Mutating a nanobody against an Rpn family nuclease

The target is an Rpn family recombination-promoting nuclease/putative transposase from Bacillota, possibly a single domain of it.

Target sequence: MKIQNPHDKFFKETFGNVEVTKDFLNNYLPQNIMNVIDMNTLEPQKDSFINEELQEGFSDMLFKVNINKKEGYIYFVFEHKSYTSIDIAFQLLKYMIEIWESKIKKEKTDKLPMIIPLVIYHGKGS

Starting nanobody, numbered sequentially along the chain: QVQLQESGGGLVQAGGSLRLSCAASGSDGKIDLMGWYRQAPGKQREFVAISGSRAIYYAGSVKGRFTISRDNAKNTVYLQMNSLEPEDTAVYYCNVLVPGYVYWGQGTQVTVSA

A model of the two together, with the target as the first chain:
């Protein structure tokens, strides 16, 4: 019954394949960050933190991954409409806090796992 | 900015073959992922194939019939489409993903007649 946003469908179809995500991250992340990530543990999560108001312009995917042998996350955001960089940074901070709150509540822990936020923008074509 | 130019579409009889090309220009660096997606009339756009540095992936409906390849020196991605069926009729879009951005082509029509 839900009509899926075409940009959201593209994003989730592409990065829902773990091997595609690993290939992209290997090229996107700096080597010093890659050295502490165990890509063989990368696992997509079903959680989404983009509220309905923002879904027209954003899509997200959360991945669990071991960072320095501890549970961590990569939070992947696709901005399909142009926003100022200030707006996206504030939105990312809000989402990271929501991820931490969700994991703290579900796991009854006071430890904050590392989250690496990544953003992809829709480029202006010809 | 990255600009994409698709070519190779057209009309072909069922069982036939076509080779699509998509050349990327304006990139200031290496392109991470290059892919093909398609949209049939009245349907949503769907994944077809994607090529990374080492990884190649296909939608189940085209696996074994389509082959993606790329020429990194020309920043060009290809889609060899064999054993075409009428259900493959669609506008085929190429895209590229670079760090921080995704770019789309304008699409090329592929029509497979019975």
């Amino acid at each position: 019954m839900k009509i899926q946003n075409p940009h959201d469908k593209f994003f989730k179809e592409t990065f829902g394949n773990v091997e595609v995500t690993k290939d992209f991250l290997n090229n996107y992340l700096p080597q010093n960050i890659m050295n502490v990530i165990d890509m063989n543990t990368l696992e997509p999560q079903k959680d989404s933190f983009i509220n309905e108001e923002l879904q027209e312009g954003f899509s997200d995917m959360l991945f669990k991954v071991n960072i320095n042998k501890k549970e961590g996350y990569i939070y992947f955001v696709f901005e399909h409409k142009s926003y100022t960089s200030i707006d996206i940074a504030f939105q990312l901070l809000k989402y990271m806090i929501e991820i931490w709150e969700s994991k703290i509540k579900k796991e009854k822990t006071d430890k904050l796992p590392m989250i690496i936020p990544l953003v992809i923008y829709h480029g202006k074509g010809s | 900015q990255v600009q994409l130019q698709e070519s190779g579409g057209g009309l072909v009889q069922a069982g036939g073959s076509l080779r699509l090309s998509c050349a990327a220009s304006g990139s200031d660096g290496k392109i991470d992922l290059m892919g093909w997606y398609r949209q049939a009339p009245g349907k949503q756009r769907e994944f077809v194939a994607i090529s990374g540095s080492r990884a190649i992936y296909y939608a189940g409906s085209v696996k074994g019939r389509f082959t993606i390849s790329r020429d990194n020196a020309k920043n060009t991605v290809y889609l060899q489409m064999n054993s075409l069926e009428p259900e493959d009729t669609a506008v085929y879009y190429c895209n590229v993903l670079v760090p921080g951005y995704v770019y789309w082509g304008q699409g090329t029509q592929v029509t497979v007649s019975a």

All structures and binding effects here are computer predictions, not measurements.

Round 1. Arg54 to Lys and Tyr57 to Gly, both in CDR2, leave predicted binding about the same. Lys54 keeps the backbone hydrogen bond to target Asp23. Tyr57 lay against target Asn17, Glu19 and Val20, whereas glycine only grazes Asn17. The binder's Ala55 picks up Glu19 and Val20, perhaps compensating. The starting design remains the parent.

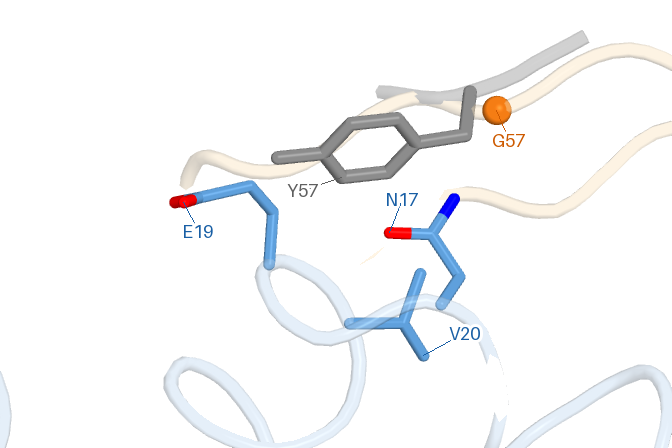
Tyr57 to Gly beside target Asn17, Glu19 and Val20, with the old side chain gray, the new one orange and target residues blue. Only one of the repeated predictions is pictured each time, with dashes for its possible hydrogen bonds; some don't hold up in repeat predictions, and the text doesn't count them.

Round 2. Arg54 to Lys with Val102 to Leu, in CDR3, is predicted to bind worse. Position 54 again holds its backbone bond. Leu102 retains valine's backbone hydrogen bonds to target Tyr121 and Gly123 and its packing on Phe10, but loses Phe78 and Ile120. The longer side chain may fit this hydrophobic patch poorly, though the pair does not isolate it. Neither mutation is kept.

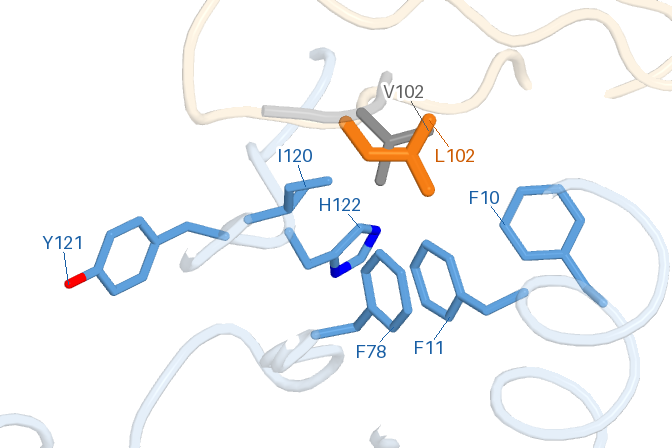
Val102 to Leu near target Phe10, Phe78, Ile120 and Tyr121.

Round 3. Ile50 to Val and Ala55 to Leu, both in CDR2, bring a large predicted loss. In the parent, Ile50 rests on target Val20, while Ala55 sits against target Asp23 and bonds to it through the backbone. The mutant cannot be placed reliably on the target, so its contacts offer no explanation. Crowding at 55 or thinner packing at 50 is possible, and both mutations are dropped.

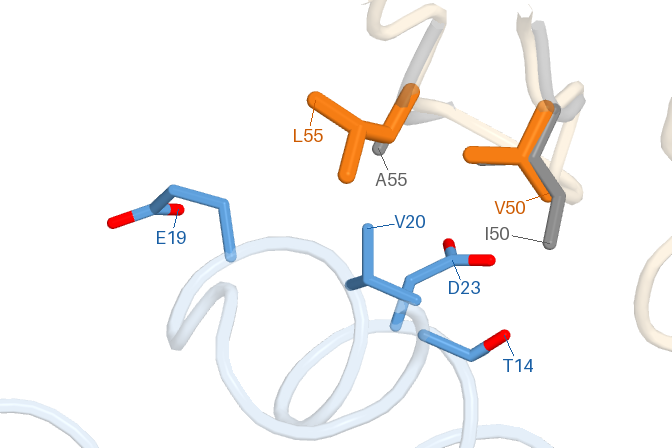
Ile50 to Val and Ala55 to Leu, with target Thr14, Glu19, Val20 and Asp23.

Round 4. With Leu97 to Ile and Tyr101 to Gln in CDR3, predicted affinity is essentially unchanged. Isoleucine, equally hydrophobic, covers target Phe10, Phe15 and Phe24 as leucine did. Gln101 gives up tyrosine's packing on target Tyr121 and only brushes that strand, at no evident net cost. The parent stays.

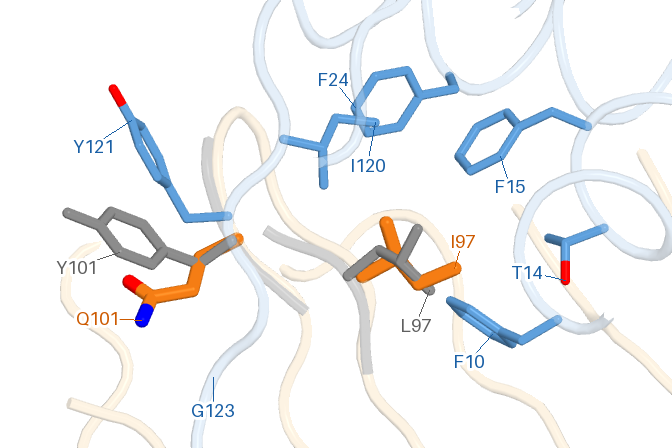
Leu97 to Ile and Tyr101 to Gln, with target Phe10, Phe15, Phe24 and Tyr121.

Round 5. Tyr57 to Lys makes little difference to predicted binding. Lysine still meets target Asn17 but leaves Glu19 and Val20, forming no salt bridge to the glutamate. Together with round 1, this suggests the ring at 57 is dispensable. The mutation is not kept.

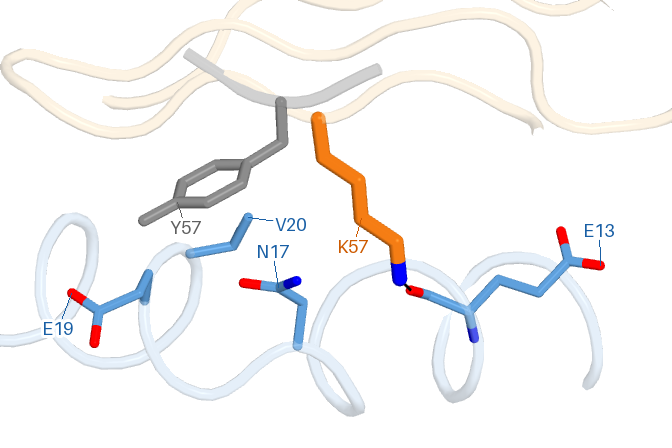
Tyr57 to Lys near target Asn17, Glu19 and Val20.

Round 6. Arg54 to Tyr is predicted to bind better. The backbone hydrogen bond to target Asp23 persists, and tyrosine now also packs against that residue. Arginine showed no salt bridge there, so a ring lying against the helix plausibly offers more than the positive charge did. The Tyr54 design becomes the parent.

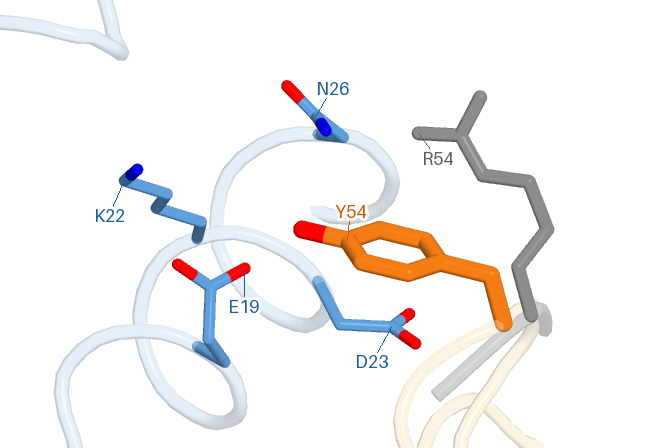
Arg54 to Tyr beside target Lys22, Asp23 and Asn26.

Round 7. Val102 to Leu, on its own, gives weaker predicted binding. Leucine keeps the backbone bonds and contacts target Phe10 and Phe78, but loses Ile120. The binder's Leu97 gains Ile120 while losing Phe10. Valine's compact, strand-favoring shape probably suits this spot better, and it is retained.

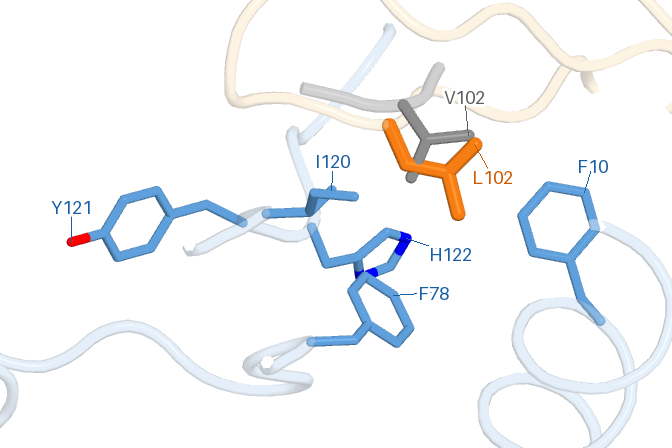
Val102 to Leu among target Phe10, Phe78 and Ile120.

Round 8. Asp32 to Gly in CDR1, combined with Val102 to Leu, leaves predicted affinity roughly level. Asp32 packed on target Phe24 and Asn27; glycine has only glancing contact with Asp23 and Asn27. Leu102 again misses target Ile120. Since leucine alone was a predicted loss, removing Asp32 may offset it, perhaps by taking a negative charge away from target Asp23. The parent is unchanged.

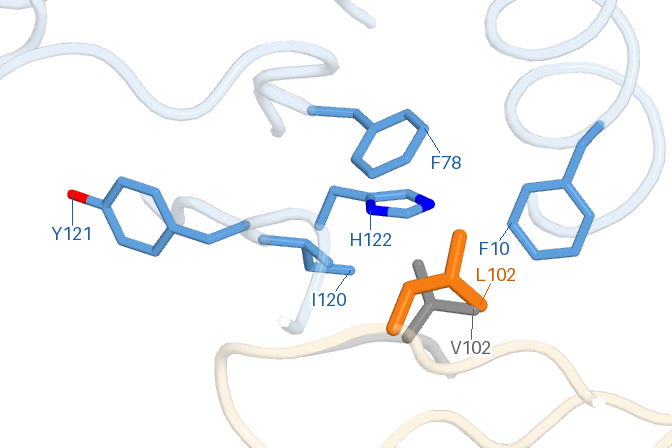
Val102 to Leu with target Phe10, Phe78, Ile120 and Tyr121.

Round 9. Val98 to Leu in CDR3 yields no clear predicted change. Either side chain hardly reaches target Phe24, so the added bulk apparently finds nothing to fill. Val98 stays.

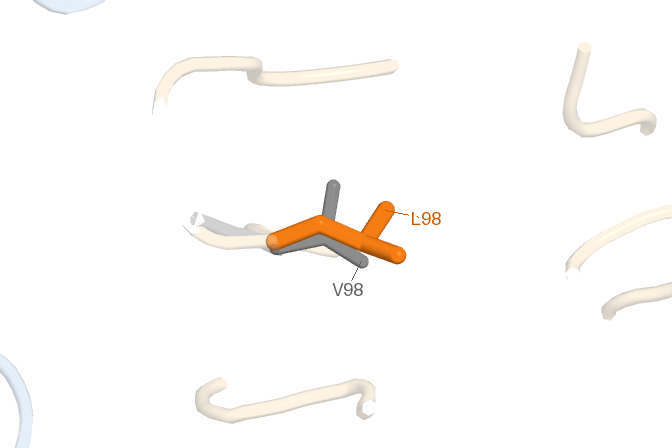
Val98 to Leu, with no target residue near enough to draw.

Round 10. For Leu33 to Lys in CDR1 with Val102 to Trp, predicted affinity decreases sharply. Leu33 had nestled against target Phe15, Val20 and Phe24, and Val102 against Phe10, Phe78 and Ile120. No trustworthy binding mode emerges for the mutant. A charge in the first hydrophobic patch or a bulky ring in the second could be responsible, and both are discarded.

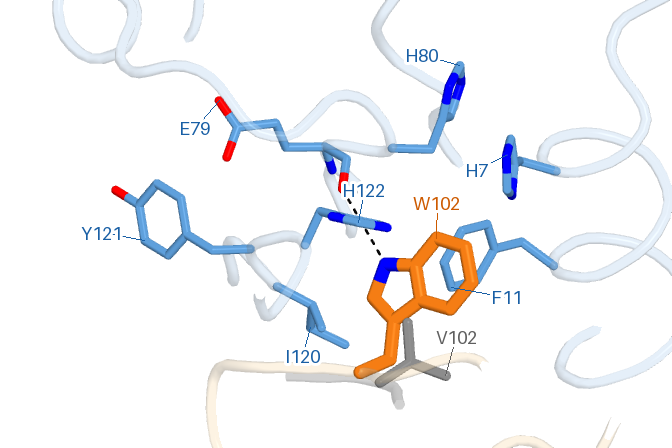
Val102 to Trp near target Phe11, Ile120, Tyr121 and His122.

Round 11. Tyr103 to Lys, in CDR3, is a predicted loss. Tyrosine lay along target Gly123 and Lys124, while lysine merely skims Ser126. Losing the flat packing surface, and perhaps bringing a positive charge near Lys124, could account for this. Tyr103 is retained.

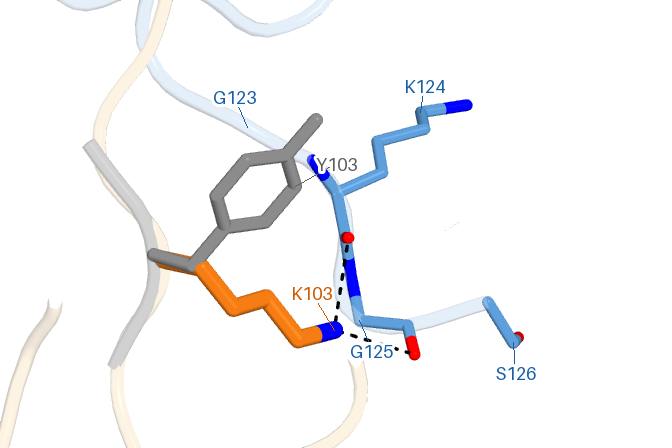
Tyr103 to Lys beside target Gly123, Lys124 and Ser126.

Round 12. Predicted binding is weaker with Tyr101 to His. Histidine packs on target Tyr121 just as tyrosine did, so the contacts do not explain the drop. Glutamine was tolerated here alongside Ile97, which argues against a strict need for tyrosine. The parent stands.

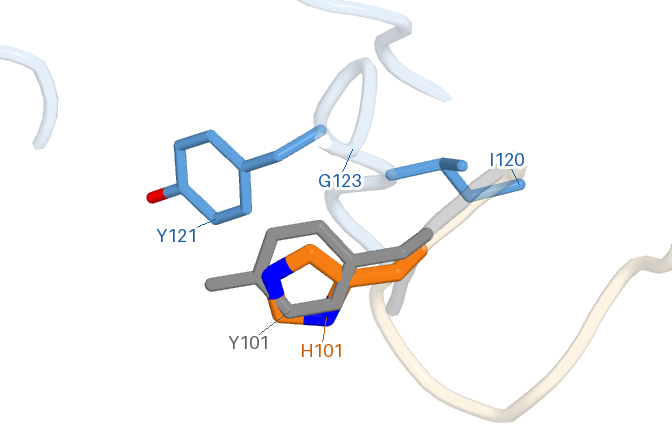
Tyr101 to His near target Ile120, Tyr121 and Gly123.

Round 13. Leu33 to Met is predicted to bind about as well as the parent. Methionine holds target Val20 and Phe24, exchanging Phe15 for Asp23, and nearby binder contacts rearrange. A flexible hydrophobic side chain seems acceptable here, but it is not carried forward.

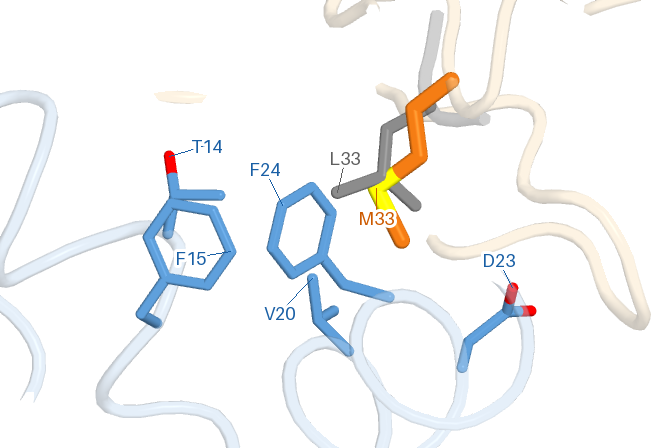
Leu33 to Met with target Phe15, Val20, Asp23 and Phe24.

Round 14. Tyr54 to Arg together with Tyr103 to Lys makes predicted binding much weaker. Arg54 keeps its backbone bond to target Asp23 but loses the packing, and Lys103 gives up tyrosine's hold on target Gly123 and Lys124. Rounds 6 and 11 favored each tyrosine separately, so the penalties likely add. Both tyrosines stay.

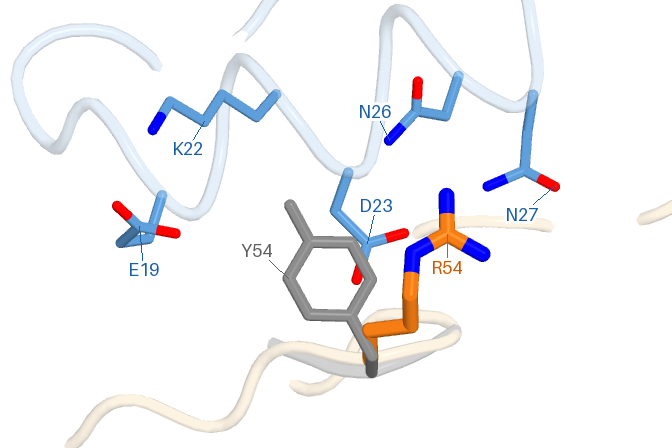
Tyr54 to Arg beside target Lys22, Asp23 and Asn26.

Round 15. With Asp32 to Ser and Tyr57 to Asn, predicted affinity increases. Serine still packs on target Phe24 and turns the contact with Asn27 into a hydrogen bond. Asn57 touches target Asn17, as tyrosine does in this parent, and the binder's Ala55 gains Val20. A small neutral residue at 32 would fit the hint from round 8, but neither mutation is tested alone. Both enter the parent.

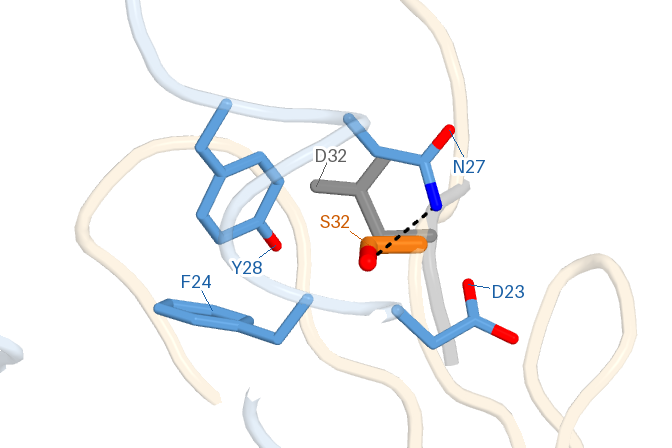
Asp32 to Ser near target Asp23, Phe24, Asn27 and Tyr28.

Round 16. Ile56 to Lys in CDR2 with Gly100 to Asn in CDR3 is a predicted gain. Position 56 has no persistent target contact before or after. Asn100 keeps glycine's backbone pairing with target Tyr121, adds hydrogen bonds to Tyr28 and the Val119 backbone, and packs on Tyr28 and Ile120. Elsewhere, framework residues Tyr37 and Gln44 lose hydrogen bonds to target Thr14 and Gln4. The new amide is the likelier contributor, though it is not isolated. Both mutations are kept.

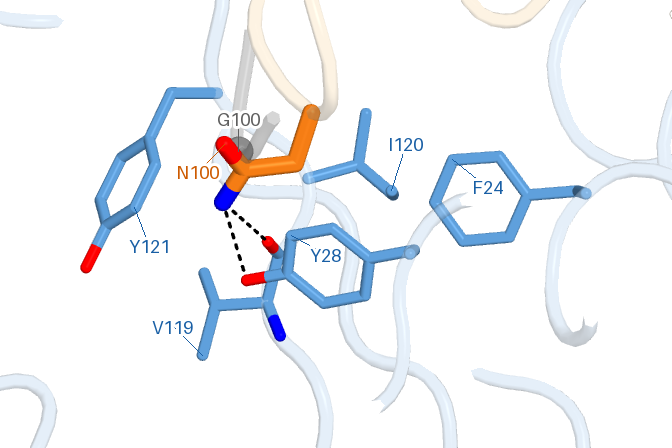
Gly100 to Asn among target Tyr28, Val119, Ile120 and Tyr121.

The best design carries Asp32 to Ser, Arg54 to Tyr, Ile56 to Lys, Tyr57 to Asn and Gly100 to Asn. Its interface is modelled confidently, and it is predicted to bind far better than the start.

Final sequence: QVQLQESGGGLVQAGGSLRLSCAASGSDGKISLMGWYRQAPGKQREFVAISGSYAKNYAGSVKGRFTISRDNAKNTVYLQMNSLEPEDTAVYYCNVLVPNYVYWGQGTQVTVSA

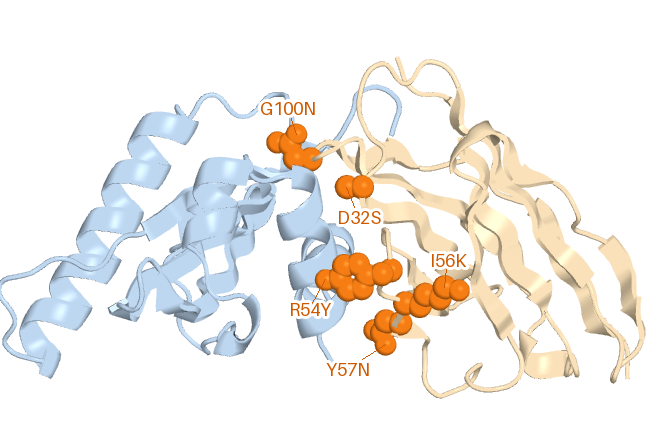
The final complex, with the target pale blue, the binder pale orange and side chains that differ from the start as orange spheres.

Against this target, the predictions favor hydrophobic cover for its Phe10, Phe15, Val20, Phe24 and Phe78. The binder supplies this with leucine or methionine at 33, Ile50, leucine or isoleucine at 97 and a compact Val102, helped by framework Tyr37 and Trp104. CDR3 pairs its backbone with target Tyr121 and Gly123, flanked by tyrosines at 101 and 103, and an amide at 100 can link target Tyr28 to the strand.

Along the target helix bearing Asp23 and Asn27, the predictions favor backbone hydrogen bonds from binder positions 53 to 55, tyrosine at 54 and probably a small neutral residue at 32. Positions 57 and 98 appear tolerant. Avoid leucine at 102, histidine at 101, lysine at 103 and a return to arginine at 54. Val50 with Leu55, and Lys33 with Trp102, are strongly disfavored as pairs, although their individual effects remain unknown.